# Editing a minibinder against MoaE

The target was the molybdenum cofactor biosynthesis protein MoaE from a Thermoplasmata archaeon.

Target sequence: MSPVQALKELGAPGLGGIVLFVGRVRPDRTRLGRVRALTYESHRALALEEFRALEAEARERYEVGRIVIWHRIGTVPVAEPSVVIGAASAHRRAAFDATSMLIERLKSDVPLWKSERVRPGRPLRRRPSRGPARSAG

Starting binder: MSKEWEDLERDVDEVLAEAREEGEEYPGKLDAIYRKAMQKIMKIAFDYSKKIGVDYQALLAKLMEKLDKLFDELEAQ

Structure prediction before any mutation:
């Protein structure tokens, strides 16, 4: 997964506006220590179906020519990209709006699960990400 | 509404019971058994969040707490 490769895939004649979102793993502090990696699990078949549906919806709602939705599965170290989402269009508003919609819908619709790793080896099972607030690292 | 919640609980309990039996029989394969159960839990949360109309991530978090508790017990054995 490379943001540079995503820009290449979004490039086309007539698509002068490109918007790219890159989500990178942050070294947040937890009660067990500083995050060193995130481990992502997904239901692959359902996730791919949802990605295709979101892409189709974005193309129907916005005037976009190309879309990228890439998410890593497995363990992603701190500072590495875990997600790349982008859209290319003739006009920048469509690219911004499509990318924004895709980011929000990925959070709500795509069956992904993440867990924080603070030590080498087996990932921590999910700990209270819905409990105490975490600060950016 | 209580029917969908009861069906959800039944489906989750079945996944947990299966994972417990497999984990007790094959303690050297707990990582694989956990991932298999997690896949089933993710699908259950996905399907039932739509049927019930609740937030997917919130439902998934509750179900994953049950799975994690089971595997804490299995790893302690």
């Amino acid at each position: 997964m490379s943001p540079v490769q995503a820009l290449k895939e979004l490039g086309a004649p007539g698509l002068g506006g490109i918007v790219l979102f890159v989500g990178r793993v942050r070294p947040d502090r937890t009660r067990l220590g500083r995050v060193r990696a995130l481990t992502y699990e997904s239901h692959r078949a359902l996730a791919l179906e949802e990605f295709r549906a979101l892409e189709a919806e974005a193309r129907e709602r916005y005037e976009v020519g190309r879309i990228v939705i890439w998410h890593r599965i497995g363990t992603v170290p701190v500072a590495e990209p875990s997600v790349v989402i982008g859209a290319a269009s003739a006009h920048r508003r469509a690219a911004f709006d499509a990318t924004s919609m895709l980011i929000e819908r990925l959070k709500s619709d795509v069956p992904l699960w993440k867990s924080e790793r603070v030590r080498p080896g087996r990932p921590l099972r999910r700990r209270p990400s819905r409990g105490p607030a975490r600060s950016a690292g | 509404m209580s029917k969908e919640w009861e069906d959800l609980e039944r489906d989750v309990d079945e996944v947990l019971a299966e994972a417990r039996e497999e984990g007790e029989e094959y303690p050297g394969k707990l990582d694989a058994i956990y991932r298999k159960a997690m896949q089933k839990i993710m699908k259950i949360a996905f399907d039932y969040s739509k049927k019930i109309g609740v937030d997917y991530q919130a439902l998934l978090a509750k179900l994953m707490e049950k799975l994690d508790k089971l595997f804490d017990e299995l790893e302690a054995q």

All structures and binding effects here are model predictions, and experiments might show something different.

1. For binding to the target, M38W, Q39A and E75P together were predicted to be harmful. The first two edits sat in the binder's second helix, and the proline in its third. Neither this mutant nor the starting design could be placed reliably on the target, so no contacts explained the drop. The starting design remained the template, the best design so far and the base for further edits.

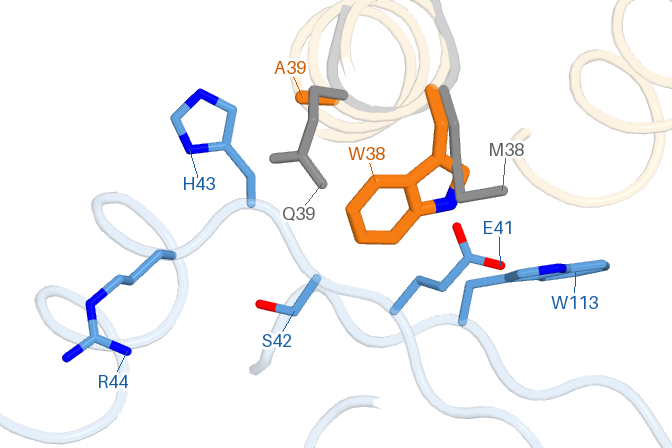
M38W and Q39A near target Glu41, Ser42 and Trp113, with old side chains in gray, new ones in orange and target residues in blue. In every panel, a dashed line is a polar contact in that particular model; some don't hold up in repeat predictions, and the text doesn't count them.

2. The M42Y, Y56F, Q57E and A61S mutant probably bound less strongly, according to the model. These edits, spread over helices 2 and 3, still left the binder's position uncertain and were dropped.

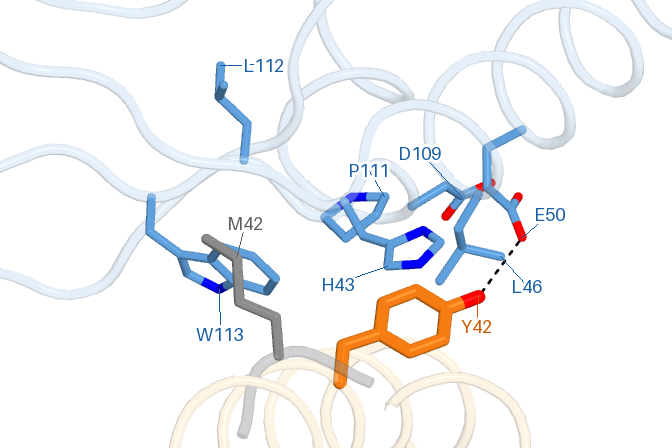
M42Y with target His43, Leu46, Pro111 and Trp113.

3. From what the model said, W5E, Y56T, E65D and D68N likely enhanced binding greatly. The binder now had a defined pose. Its Thr56, at the start of helix 3, formed a backbone-to-backbone hydrogen bond with target Ser108 and nestled against target Asp109 and Pro111. Binder Asn68 only grazed target Trp113, while Glu5 and Asp65 made no lasting contact. Threonine may have fitted where tyrosine was too bulky, though it was not tested alone. This mutant became the template.

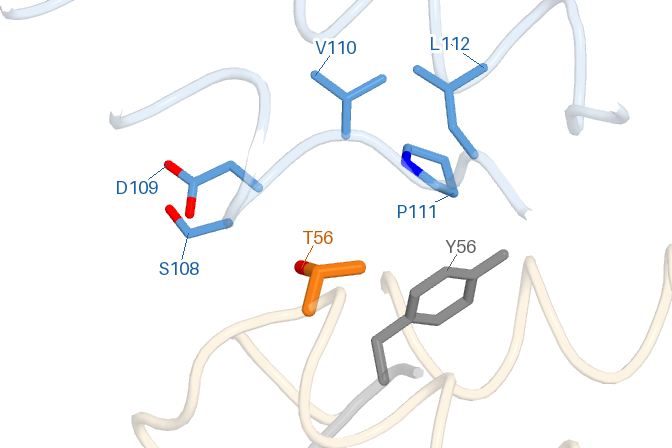
Y56T beside the target stretch from Ser108 to Leu112.

4. For binding to the target, Q39Y with T56F was computed to be very harmful. In the template, Gln39 hydrogen-bonded to the backbone of target Ser42, and Thr56 lay against target Asp109 and Pro111. With aromatic rings at both positions, the model found no dependable pose. Either ring could have crowded a close approach to the target's backbone.

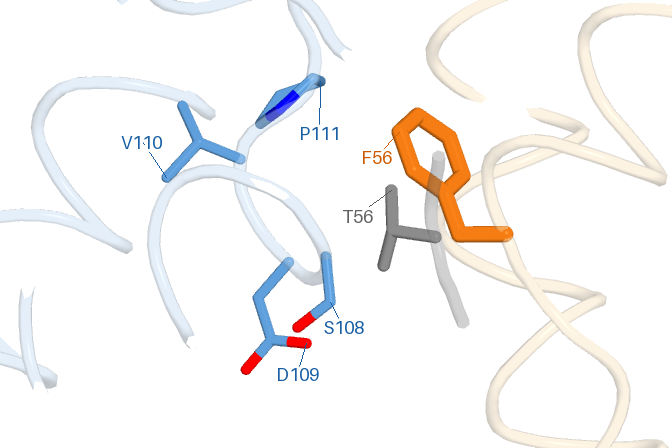
T56F with target Ser108, Asp109, Val110 and Pro111.

5. The R35M and Q57R mutant was predicted to bind far less strongly. Binder Arg35 had only brushed target Glu41, whereas Gln57 had rested against target Lys107 and Ser108 and shared a backbone hydrogen bond with the latter. The mutant had no clear placement. The longer, charged side chain at 57 was the likelier cause, given that position's closer involvement.

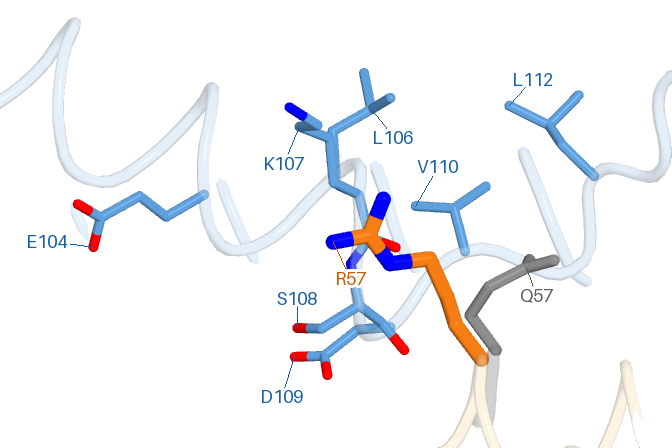
Q57R near target Lys107, Ser108 and Leu112, with the mutant overlaid on the template's pose.

6. From what the model said, D31S, F71L and E75D likely diminished binding sharply. Shortening binder Glu75 to aspartate kept the charge but lost a salt bridge to target Arg127, suggesting that reach mattered. Binder Ser31 gained only a glancing contact with target Arg126, and position 71 had no steady contact before or after. Elsewhere, binder Met38 gained contact with target Trp113, but Thr56 slipped off target Pro111.

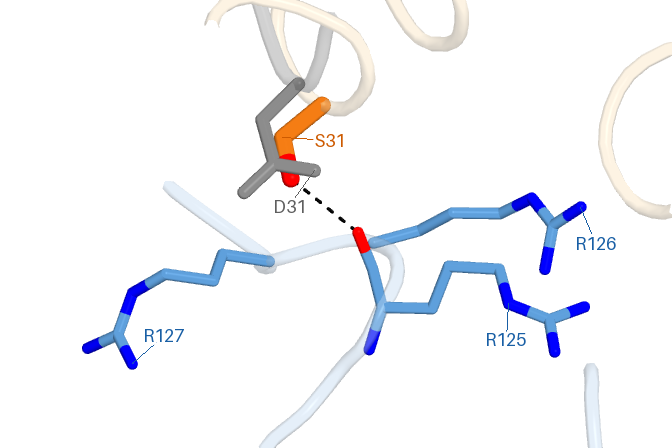
D31S with target Arg125, Arg126 and Arg127.

7. For binding to the target, F46M, K50F, D72S and E75Q were predicted to be very harmful. Methionine at binder position 46 covered target Leu46, Glu50 and Pro111, as phenylalanine had, and position 72 stayed out of steady contact. However, the salt bridges from binder Lys50 to target Glu50 and from binder Glu75 to target Arg127 disappeared. Removing those complementary charges plausibly drove the decline.

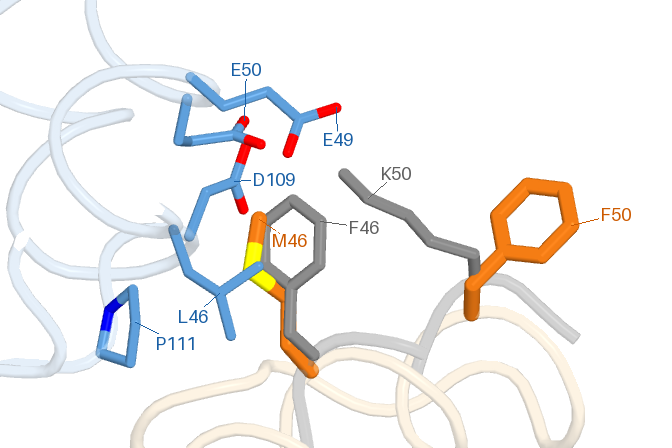
F46M and K50F near target Leu46, Glu50 and Pro111.

8. The F46Y and D55S mutant probably bound more strongly, by the model's estimate. Binder Tyr46 kept the ring's contacts and added a hydrogen bond to target Glu50, whose carboxylate suits a hydroxyl partner. In the binder's loop, Ser55 still touched target Ser108 but no longer held a negative charge near target Asp109. Binder Thr56 also gained a hydrogen bond to that aspartate's backbone. Added bonding and reduced repulsion may both have helped, and both edits entered the template.

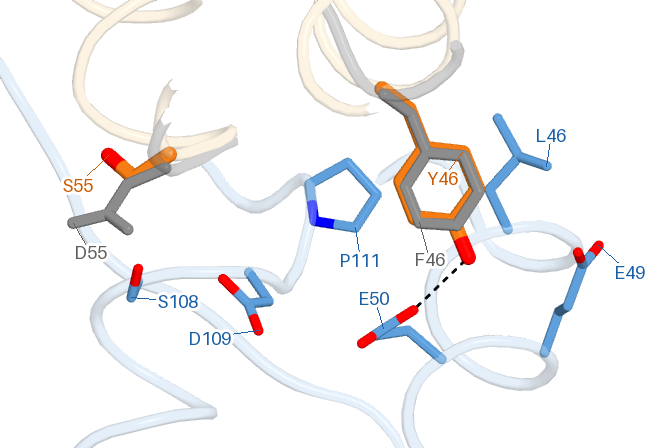
F46Y and D55S with target Leu46, Glu50, Ser108 and Asp109.

9. From what the model said, M42L, K43A and S49G likely enhanced binding. Binder Met42 had touched target Glu41, Ser42, His43 and Trp113. Leucine kept Ser42 and His43 and traded the others for Pro111 and Leu112, perhaps because its branched shape suited that nonpolar patch. Binder Ala43 only skimmed target His43 and Leu46, where lysine had leaned on Leu46, and position 49 made no steady contact. All three helix 2 edits were carried forward.

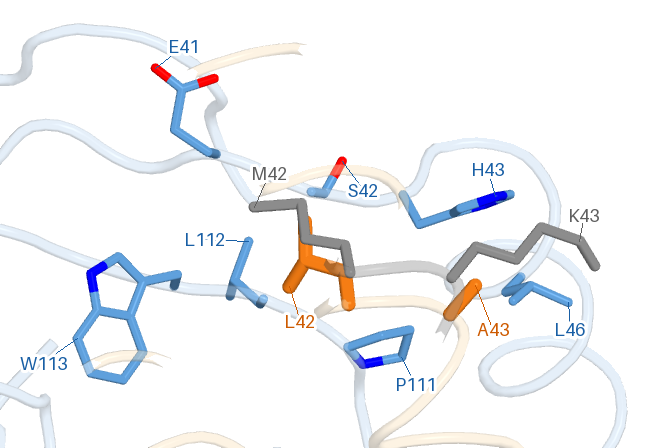
M42L and K43A among target Ser42, His43, Leu46, Pro111 and Leu112.

10. For binding to the target, R35K, Q57W and N68Q were modelled as very harmful. In the current template, Arg35 formed a salt bridge with target Glu41, Gln57 hydrogen-bonded to the backbone of target Val110 and Leu112, and Asn68 had no stable partner. The mutant lacked a trustworthy pose. Tryptophan cannot reproduce the bonding pattern of glutamine's amide, which offered one explanation.

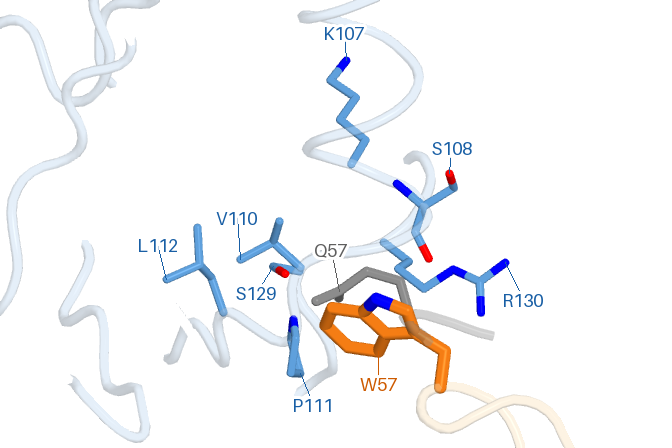
Q57W near target Lys107, Ser108, Val110 and Leu112.

11. The L42Y and A61M mutant was expected to bind much less strongly. Binder Tyr42 still touched target Ser42 and His43, but exchanged Pro111 and Leu112 for Trp113, resembling the earlier methionine. Binder position 61 stayed at the fringe of Trp113 with either side chain. This supported the idea that leucine's fit against Pro111 and Leu112 was valuable.

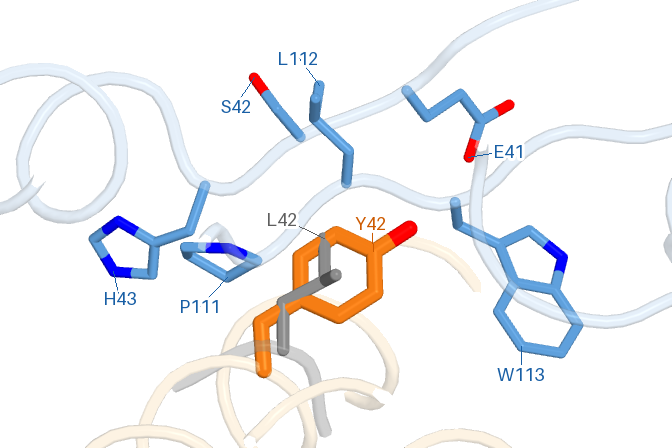
L42Y with target Ser42, His43, Pro111, Leu112 and Trp113.

12. From what the model said, A43E, Q57M and L60R likely diminished binding severely. No convincing pose remained. Binder Ala43 had made only light contact, but methionine at 57 removed the amide that bonded to the target's backbone. Arginine at 60 also put a charge where leucine had lain against target Trp113. Either change could have unsettled the interface.

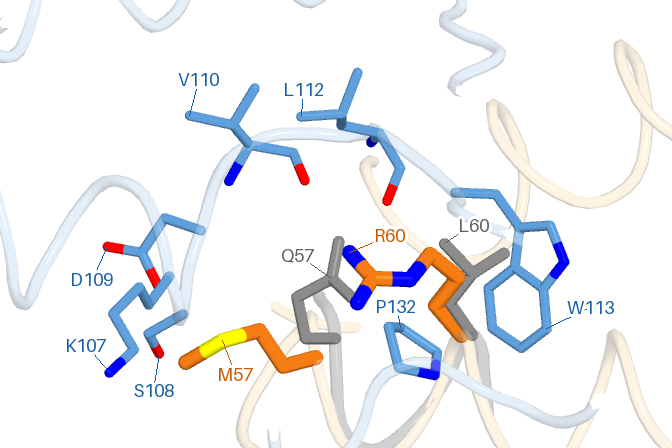
Q57M and L60R near target Val110, Leu112 and Trp113, with the mutant superimposed on the template's pose.

13. For binding to the target, L42Y, A43K, Y46F and Q57V were predicted to be very harmful. Besides restoring lysine at 43, these edits enlarged binder residue 42, removed the Tyr46 hydroxyl that bonded to target Glu50, and took away the Gln57 amide. The model could not settle on a pose, so the separate effects stayed unclear.

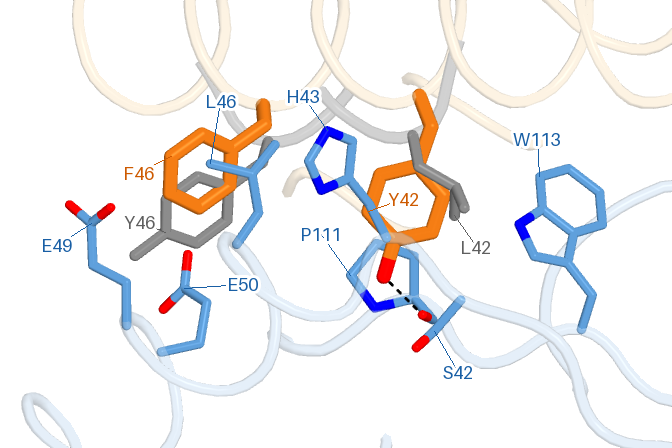
L42Y and Y46F with target His43, Leu46, Glu50 and Pro111.

14. The I33L and D47V mutant probably bound more strongly, going by the prediction. Neither new side chain in helix 2 steadily touched the target, and the old Asp47 had only grazed target Leu46, so direct contacts did not explain the gain. Elsewhere, binder Asp31 gained a salt bridge with target Arg122 and binder Tyr34 met target Arg125, while binder Arg35 lost its bridge to target Glu41. The effect may have been indirect. This mutant became the template.

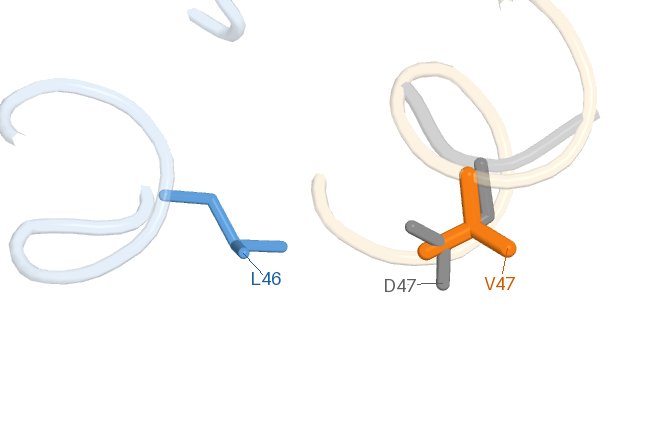
D47V beside target Leu46.

15. From what the model said, M38F, L60H and K69Y likely diminished binding greatly. Binder Phe38 still touched target Glu41 and Trp113, His60 still touched Trp113, and position 69 lost only a faint contact with target Arg126. However, binder Asp31 and Tyr34 lost their respective holds on target Arg122 and Arg125. Rigid rings may have fitted around Trp113 less well than methionine and leucine, though the local contacts did not show it.

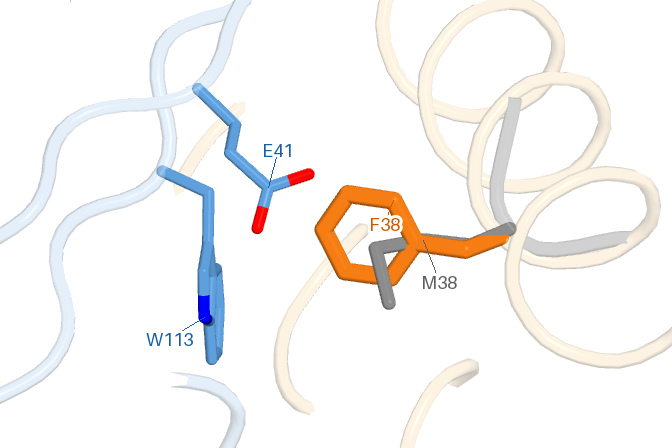
M38F with target Glu41 and Trp113, with the template overlaid on the mutant's pose.

16. For binding to the target, T56N, N68A and L70M were computed to be harmful. Binder Asn56 kept threonine's hydrogen bonds but lost contact with target Pro111, perhaps for lack of a methyl group. Binder Ala68 touched target Arg125 and Arg126 but gave up asparagine's hydrogen bond to the Arg125 backbone, and position 70 stayed uninvolved. Binder Ala43 and Ser55 also lost contacts. Gains elsewhere, including a salt bridge from binder Asp72 to target Arg125, apparently did not compensate.

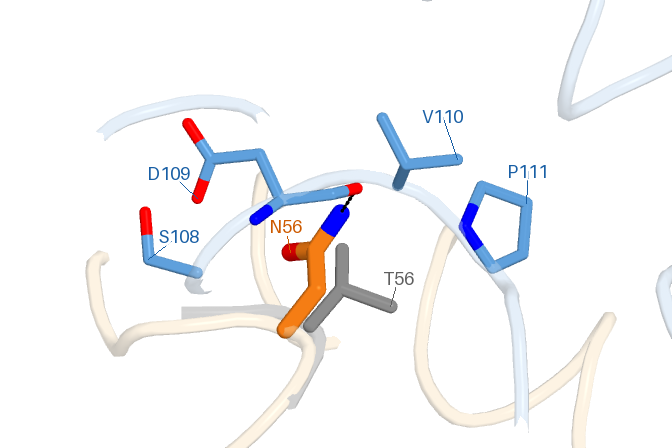
T56N beside target Ser108, Asp109, Val110 and Pro111.

The best design overall was mutant 14, which carried W5E, I33L, M42L, K43A, F46Y, D47V, S49G, D55S, Y56T, E65D and D68N. Its interface was modelled with confidence, and it was predicted to bind far better than the start.

Final binder: MSKEEEDLERDVDEVLAEAREEGEEYPGKLDALYRKAMQKILAIAYVYGKKIGVSTQALLAKLMDKLNKLFDELEAQ

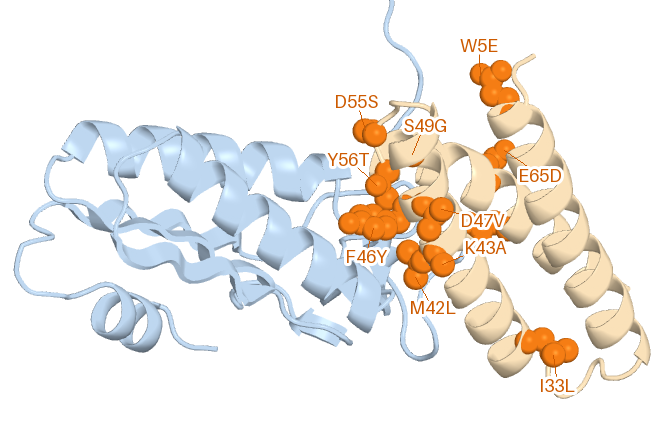
The final complex, with the target in pale blue, the binder in pale orange and side chains that differ from the start as orange spheres.

The predictions favored a binder that brought the start of helix 3 close to the target's backbone from Ser108 to Leu112. That meant a small, neutral serine at 55, threonine at 56 and glutamine at 57. On helix 2, they favored Gln39 bonding to the backbone of target Ser42, Leu42 against target Pro111 and Leu112, and Tyr46 and Lys50 pairing with target Glu50. The binder's nonpolar Met38, Leu60 and Met64 covered target Trp113. Its acidic Asp31 and Glu75 met target Arg122 and Arg125, with Tyr34, Asn68 and Phe71 also engaging Arg125.

The predictions disfavored aromatic rings at 56, tyrosine at 42, a negative charge beside target Asp109, and loss of the Lys50 or Glu75 salt bridges. Every mutant that replaced binder Met38, Gln39, Gln57 or Leu60 also fared worse. Because edits always came in groups, each of these single-position preferences remains an inference.